The binder covers a surface of short strands and connecting loops on a ricin B lectin domain-containing protein from Pseudonocardiaceae, where exposed tyrosines lie among arginines, aspartates and glycines. The starting design is a 72-residue helical minibinder that meets this surface mainly through its first and third helices. All structures and binding outcomes described here come from computation, and none has been measured.

Target sequence: MARVCAALLIAGASLVGATGTASAAEVFQTFRNVYSGLCLDDSRDFSVRTFHCNGTNYQRWGVTVWNDGTRQLRNVATNRCLGARKYGAGGVLTSGACGPSSVMSWYVRRAPNGIWFESQEVHADCLVDDGGDYAGGNYVGLTSCIGGHYPTDIAWG

Starting binder sequence: MSSSDELSDKRHEKIYEKADSMSTSEAIEYFRKLLQKPAIDEEEVSESSEDELTAQEKAFVKYSLYKLEKKQ

Folding the sequences together gives this model.
Amino acid sequence: MARVCAALLIAGASLVGATGTASAAEVFQTFRNVYSGLCLDDSRDFSVRTFHCNGTNYQRWGVTVWNDGTRQLRNVATNRCLGARKYGAGGVLTSGACGPSSVMSWYVRRAPNGIWFESQEVHADCLVDDGGDYAGGNYVGLTSCIGGHYPTDIAWG
Amino acid sequence: MSSSDELSDKRHEKIYEKADSMSTSEAIEYFRKLLQKPAIDEEEVSESSEDELTAQEKAFVKYSLYKLEKKQ
């Protein structure tokens, strides 16, 4: 059995599915939305939004790649991870405790104009800058990312 | 997962369920009322009622309100 105790078999261990085993050390990135030009931001006061790119830890994300190829996105300032929970036929964005779960895991999809973050928990929903005016930036949420189109508001760089 | 994350998840579900049982106009008013109170700290969630929201919960309600108003 290669679940949590898979750490005892770290060398050469390869786990499939909802395992918590990371394939590499955390790498730090910023994520700029192609539609808005704003950066993904988390804070205790405002939660997740996009906001003008400012080089702060509120916009710095530690990315862990799990052995199944999905990513965890941990905010350096808040130490919270970006997630999605099911609701009805779709989902709701959340920010909370990091850990090995589909709620906190994202497929990275490559598109001609950037990358998409598709929720592992809420199938076919992607992280979106949904516009508006929220706390000096834009609202961030989930939207359907069914293939065949490359909208810029779900694309990040 | 912390127990405050699980409690917050349950509170989010109740907000959605209640809003889904309403007309659009009623849901807008419900969300506006939820936003009138100041945010509570995350440490207070276990002692709070469902209408006392953390900053994260208020952000979600604001987004939900924005989407409803956009549809009108």

Each trial makes one or more replacements in the binder and is compared with the reference, the best design up to that point.

Trial 1 tests Asp5→Lys in helix 1, where the aspartate hydrogen-bonds to the backbone of target Ala97. After this replacement, the binder is predicted to bind more loosely. Lys5 only grazes target Gly96, and a salt bridge gained between binder Lys67 and target Asp130 does not compensate. The lost hydrogen bond and a positive charge near the target's arginines are plausible causes.

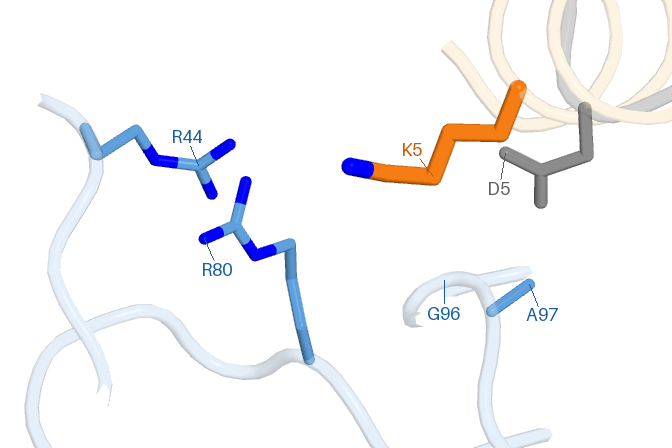
Asp5→Lys near target Arg44, Arg80, Gly96 and Ala97, with the old side chain gray, the new one orange and target residues blue. Here and below, any dashes link polar atoms that lie close in one sampled model; the discussion ignores those that don't recur across predictions.

Trial 2 makes Tyr16→Met/Lys62→Phe. Tyr16 in helix 1 contacts target Tyr87 and Val92, while Lys62 in helix 3 rests against target Tyr134. Predicted binding gets better, and the variant becomes the reference. Met16 still touches Tyr87, Phe62 lies against Tyr134, and binder His12 now reaches target Arg85. A phenyl ring may suit the exposed Tyr134 better than lysine does, although the two replacements are not separated.

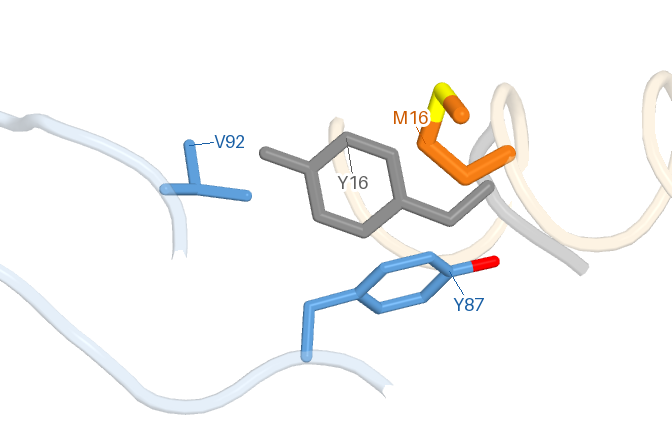
Tyr16→Met beside target Tyr87 and Val92.

Trial 3 introduces Asp9→Thr/Gln56→Met/Ala59→Val. Asp9 in helix 1 forms a salt bridge with target Arg85; in helix 3, Gln56 hydrogen-bonds to the backbone of target Ser95 and Ala59 touches target Tyr134. The model predicts much looser binding. Thr9 keeps a hydrogen bond to Arg85 without the charge pairing, Met56 makes only packing contacts, and Val59 extends to target Ser47. The added packing apparently fails to make up for the lost polar interactions.

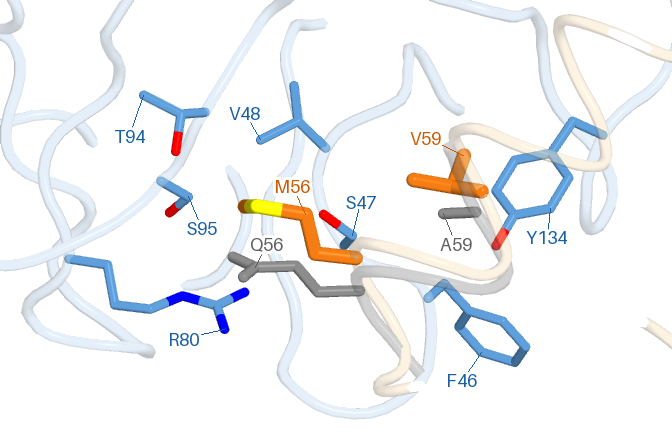
Gln56→Met/Ala59→Val near target Ser47, Thr94, Ser95 and Tyr134.

Trial 4 combines His12→Gln/Phe62→Val/Tyr66→His. His12 touches target Arg85 and Phe62 target Tyr134. Tyr66, in helix 3, lies against target Gly132 and Tyr139 and hydrogen-bonds to the backbone of target Asp130 and Gly132. The combination sharply weakens predicted affinity. No reliable bound arrangement emerges, possibly because two large rings on the same helix shrink at once.

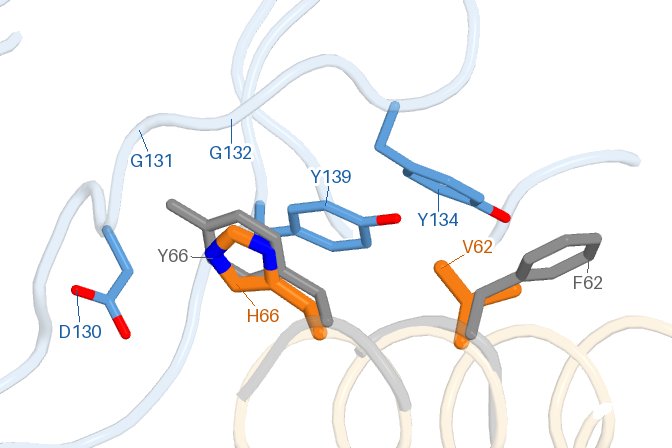
Tyr66→His/Phe62→Val laid onto the reference pose, near target Asp130, Gly132, Tyr134 and Tyr139.

Trial 5 makes His12→Ala/Phe60→Val, changing the residues that contact target Arg85 and Val92, respectively. The computed outcome is about even with the reference, which is kept. Ala12 makes no lasting contact, while Val60 still meets Val92. Neither original ring appears essential, and a smaller nonpolar group seems sufficient at position 60.

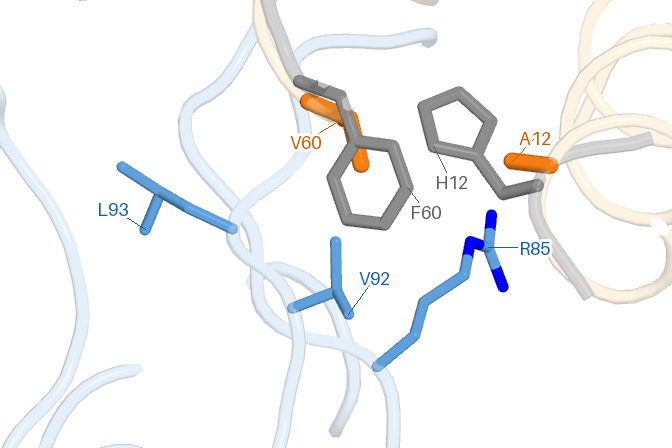
Phe60→Val/His12→Ala near target Arg85, Val92 and Leu93.

Trial 6 tests Met16→Tyr/Glu17→Ile. Met16 packs against target Tyr87, which Glu17 only brushes. With these replacements, the binder is expected to bind much as before, and the reference stands. Tyr16 hydrogen-bonds to the backbone of target Tyr87 and Gly90, and Ile17 has no stable partner. Binder His12 and Asp20 lose their contacts, which may offset the new bonds.

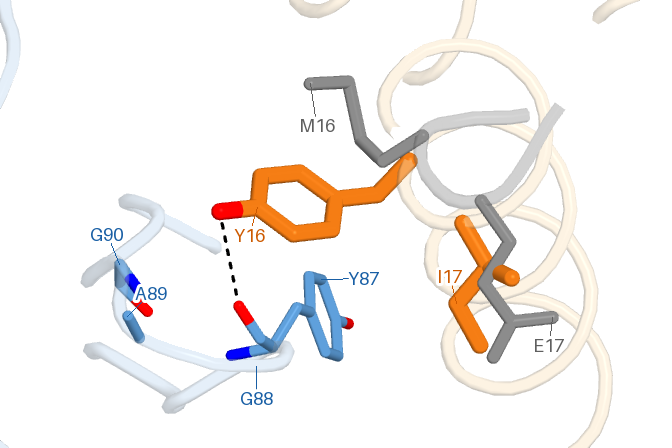
Met16→Tyr/Glu17→Ile beside target Tyr87, Gly88, Ala89 and Gly90.

Trial 7 pairs Ser2→Phe/Tyr66→Asn. Ser2, near the binder's amino terminus, scarcely reaches target Ala97, whereas Tyr66 both packs and hydrogen-bonds around target Gly132. Predicted binding gets much worse, and the binder cannot be placed with confidence. Position 66 is the likelier cause, since asparagine offers hydrogen bonding but lacks the reach and flat face of tyrosine.

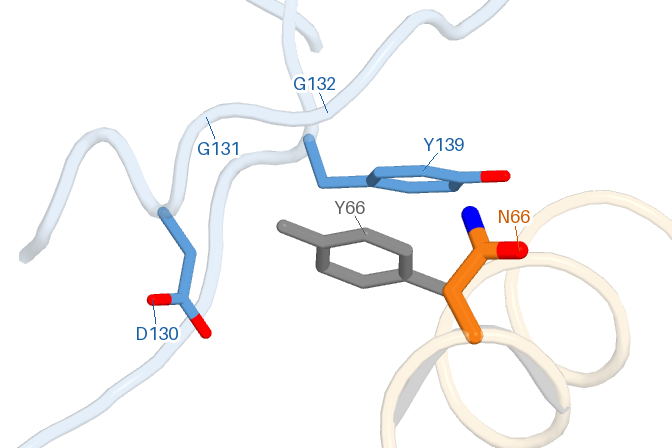
Tyr66→Asn laid onto the reference pose, near target Asp130, Gly132 and Tyr139.

Trial 8 introduces Met1→Leu/Asp5→Ala/Lys67→Glu. Met1 touches target Val103, Asp5 bonds to the backbone of target Ala97, and Lys67 in helix 3 sits at the edge of target Asp130. The prediction is far looser binding. Leu1 and Ala5 make no steady contacts, and Glu67 brings a negative charge close to Asp130. Repulsion and the lost hydrogen bond may both contribute.

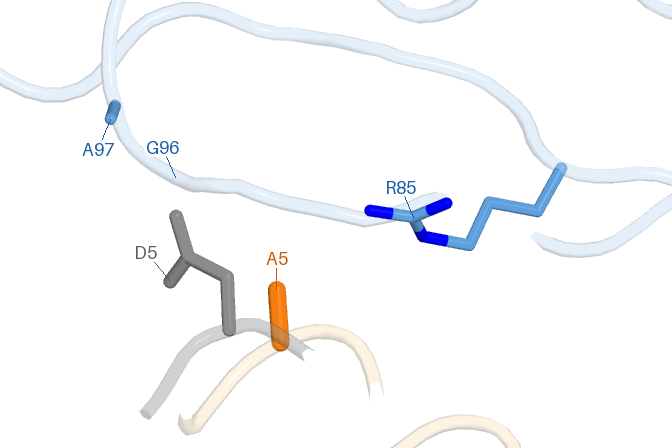
Asp5→Ala near target Arg85, Gly96 and Ala97.

Trial 9 tests Glu13→Lys, at a helix 1 position with no steady target contact. This improves predicted affinity, and the variant becomes the reference. Lys13 packs against target Tyr87, while binder His12 leaves target Arg85. Lysine's long aliphatic stem and positive tip both suit an aromatic face, which may explain the gain.

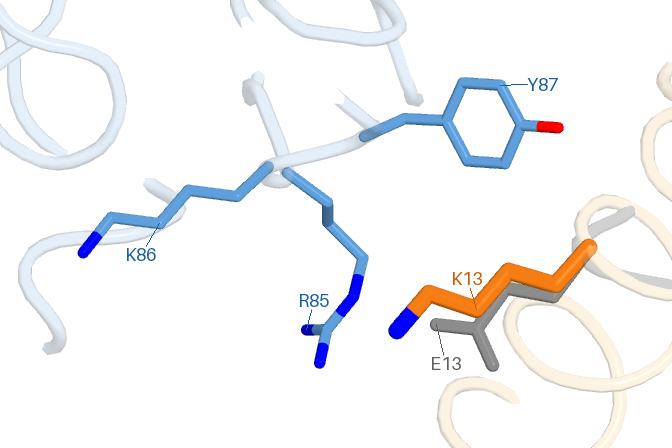
Glu13→Lys beside target Arg85, Lys86 and Tyr87.

Trial 10 makes Ala59→Leu/Phe62→Ile/Tyr63→Val in helix 3. Ala59 and Phe62 contact target Tyr134, and Phe62 also reaches target Tyr139. Tyr63 hydrogen-bonds to target Asp130 and lies over target Tyr139 and Gly141. Against the reference, the computed outcome is a large loss, with no dependable model of the complex. Branched side chains probably cover this surface less well than rings, and Leu59 may add crowding.

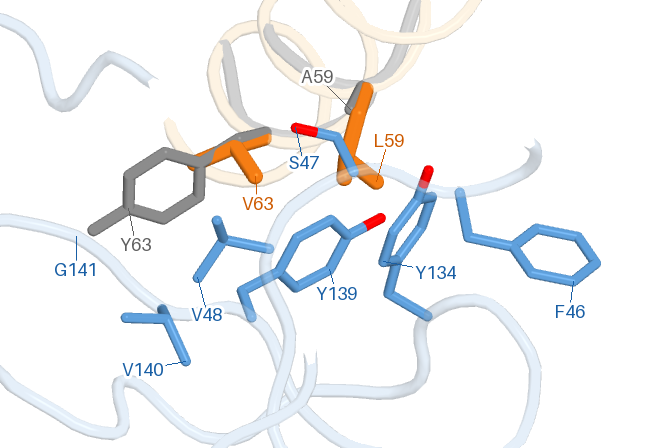
Ala59→Leu/Tyr63→Val laid onto the reference pose, near target Ser47, Tyr134, Tyr139 and Gly141.

Trial 11 tests Tyr66→Thr alone, changing the residue that packs against target Gly132 and Tyr139 and bonds to the nearby backbone. After this replacement, the binder is predicted to bind far more loosely, and its placement becomes uncertain. Here the effect belongs to position 66. Threonine retains a hydroxyl but is presumably too short to cover the site.

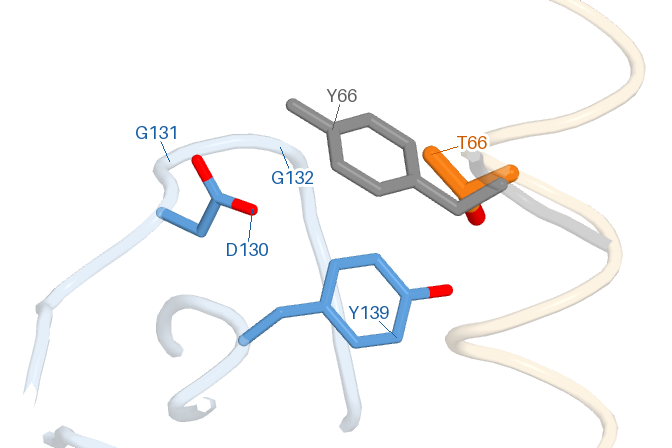
Tyr66→Thr laid onto the reference pose, near target Asp130, Gly132 and Tyr139.

Trial 12 combines His12→Met/Met16→Tyr/Phe31→Leu. His12 now only skims target Val92, Met16 touches target Tyr87, and Phe31 in helix 2 has no steady target contact. Modelled binding gets better, and the variant becomes the reference. Met12 and binder Asp9 gain packing against Tyr87, Tyr16 bonds to the backbone of target Tyr87 and Gly90, and Leu31 stays off the interface. Fuller enclosure of Tyr87 is a plausible reason, though no single replacement can be credited.

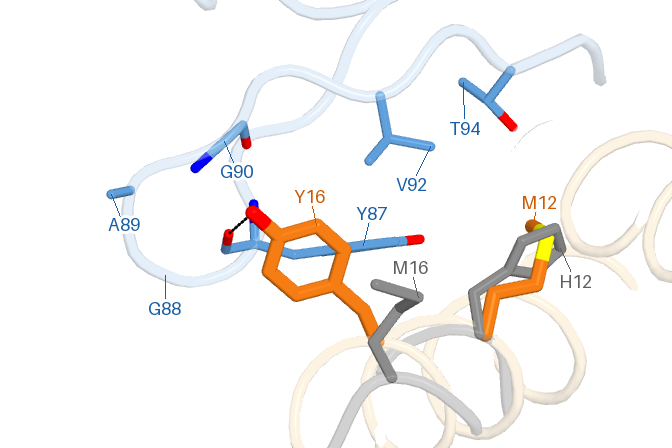
Met16→Tyr/His12→Met near target Tyr87, Gly90, Val92 and Thr94.

Trial 13 introduces Lys13→Arg/Tyr16→Arg/Tyr66→Phe. Lys13 and Tyr16 flank target Tyr87, and Tyr66 bonds to the backbone of target Asp130 and Gly132. The model predicts roughly steady binding, so the reference is retained. Arg13 keeps the Tyr87 contact and bonds to the backbone of target Lys86, but approaches the like charge of target Arg85. Arg16 makes only glancing contacts, and binder Lys67 pairs with Asp130. Phe66 loses the hydrogen bonds yet still packs against target Asp130, Gly132 and Tyr139, suggesting that the ring matters more than its hydroxyl.

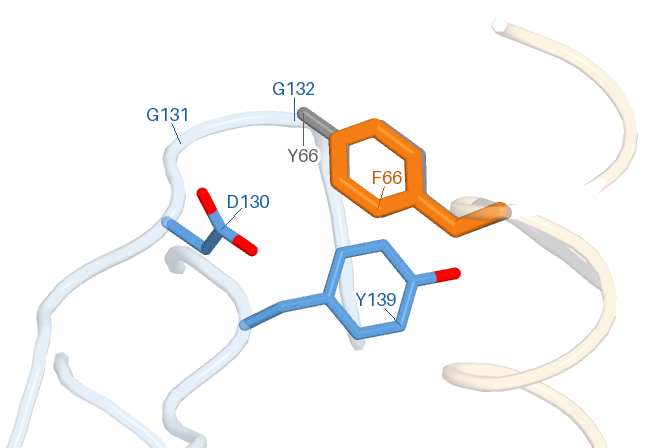
Tyr66→Phe beside target Asp130, Gly131, Gly132 and Tyr139.

Trial 14 makes Lys13→Arg/Glu42→Ile/Tyr66→Leu. Lys13 touches target Tyr87, Glu42 in a binder loop forms salt bridges with target Arg44 and Arg80, and Tyr66 covers target Gly132 and Tyr139. The set greatly weakens predicted affinity and leaves no credible bound arrangement. Because Arg13 is tolerated in trial 13, suspicion falls on the loss of the ring at 66 or the charge at 42.

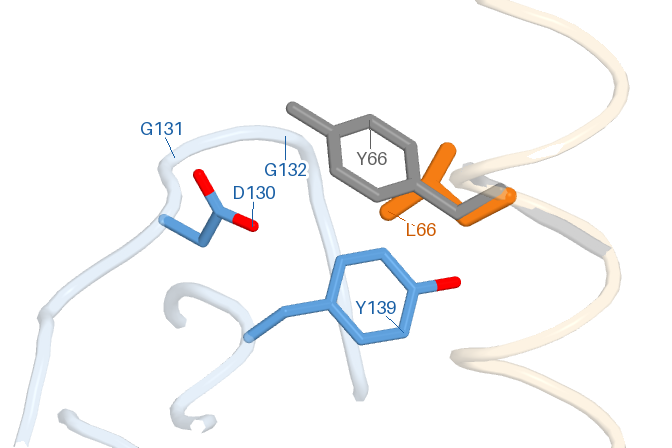
Tyr66→Leu laid onto the reference pose, near target Asp130, Gly132 and Tyr139.

Trial 15 tests Asp5→Glu/Tyr16→Lys/Tyr63→Phe. Asp5 hydrogen-bonds to target Ala97, Tyr16 to target Tyr87 and Gly90, and Tyr63 to target Asp130. The predicted outcome is a large loss, and the binder's position is unresolved. Phe63 lacks the hydroxyl that meets Asp130, but all three replacements could disturb hydrogen bonds, so the cause remains open.

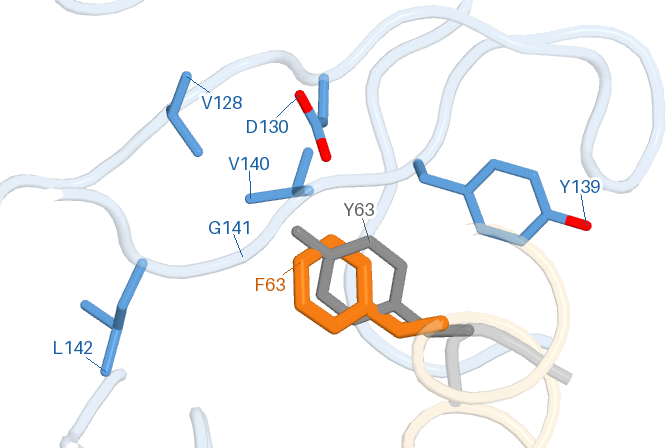
Tyr63→Phe near target Val128, Asp130, Tyr139 and Gly141.

Trial 16 pairs Asp9→Ala/Lys13→Met. Asp9 forms a salt bridge with target Arg85 and hydrogen-bonds to target Tyr87, against which Lys13 packs. With these replacements, the binder is expected to bind more loosely. Ala9 still touches Arg85 and keeps a backbone hydrogen bond to Tyr87, and Met13 still meets that ring. However, the salt bridge disappears and binder Asp5, Met12 and Tyr16 lose interactions, suggesting that one or both charged residues help seat helix 1.

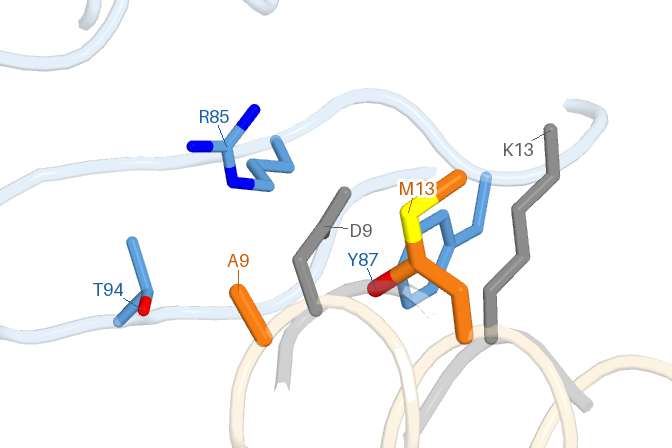
Asp9→Ala/Lys13→Met near target Arg85, Tyr87 and Thr94.

Trial 17 introduces Tyr16→Lys/Ala55→Arg. Tyr16 bonds to the backbone of target Tyr87 and Gly90, and Ala55 in helix 3 touches target Asp45. Predicted binding gets worse. Arg55 gains a salt bridge with Asp45, but Lys16 only packs against Tyr87. Binder Asp9 and Met12 lose their packing on that ring, and binder Gln56 its hydrogen bond to target Thr94. These scattered losses may outweigh the new charge pair.

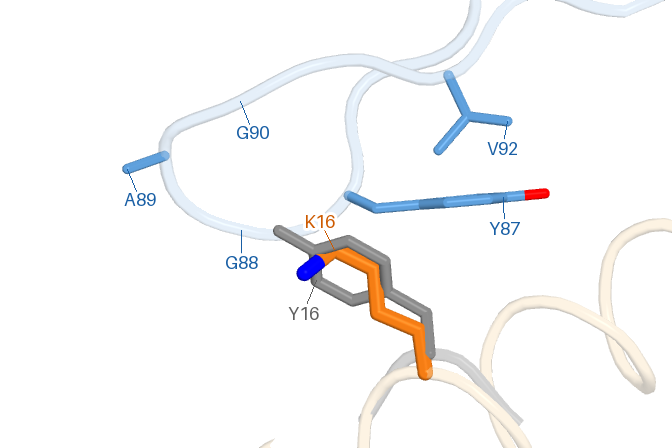
Tyr16→Lys near target Tyr87, Gly90 and Val92.

Trial 18 tests Ala59→Ser, where the alanine rests against target Tyr134. The model predicts essentially steady binding, and the reference is unchanged. Ser59 keeps the contact, consistent with a site that accepts small side chains. Binder Glu42 loses its salt bridges to target Arg44 and Arg80, a change the local contacts do not explain but one that suggests these bridges are dispensable.

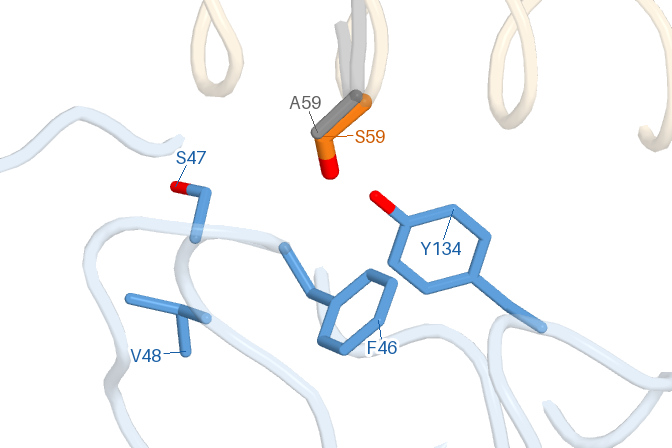
Ala59→Ser near target Phe46, Ser47, Val48 and Tyr134.

The best design is that of trial 12, which has a confidently modelled interface and is predicted to bind far better than the start. It carries His12→Met/Glu13→Lys/Phe31→Leu/Lys62→Phe, with position 16 restored to tyrosine.

Final binder sequence: MSSSDELSDKRMKKIYEKADSMSTSEAIEYLRKLLQKPAIDEEEVSESSEDELTAQEKAFVFYSLYKLEKKQ

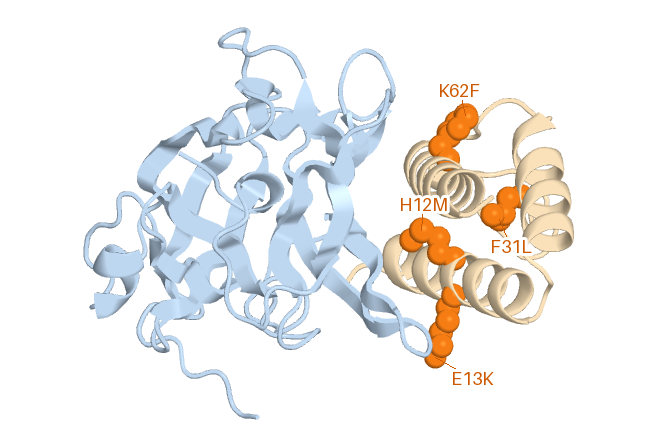
The final complex, with the target pale blue, the binder pale orange and side chains that differ from the start as orange spheres.

The predictions favor a binder that holds two tyrosine-bearing patches of this target. On helix 1, Met12, Lys13 and Tyr16 surround target Tyr87, with lysine at 13 supported by a single replacement and position 16 more permissive. Aspartates are favored at 5, for the backbone of target Ala97, and at 9, for target Arg85. On helix 3, the predictions favor a large aromatic ring at 66, tyrosine or apparently phenylalanine, over target Gly132 and Tyr139. They also support Phe62 against target Tyr134, Tyr63 bonding to target Asp130 and Gln56 bonding to target Thr94 and Ser95, although these are tested only in combinations. Position 59 accepts alanine or serine, and position 60 phenylalanine or valine.

The clearest changes to avoid are a positive charge at 5 and a small side chain at 66. Evidence from combined replacements also argues against removing the charge at 9, losing the rings at 62 and 63, adding bulk at 59 and placing an acidic residue at 67 beside target Asp130.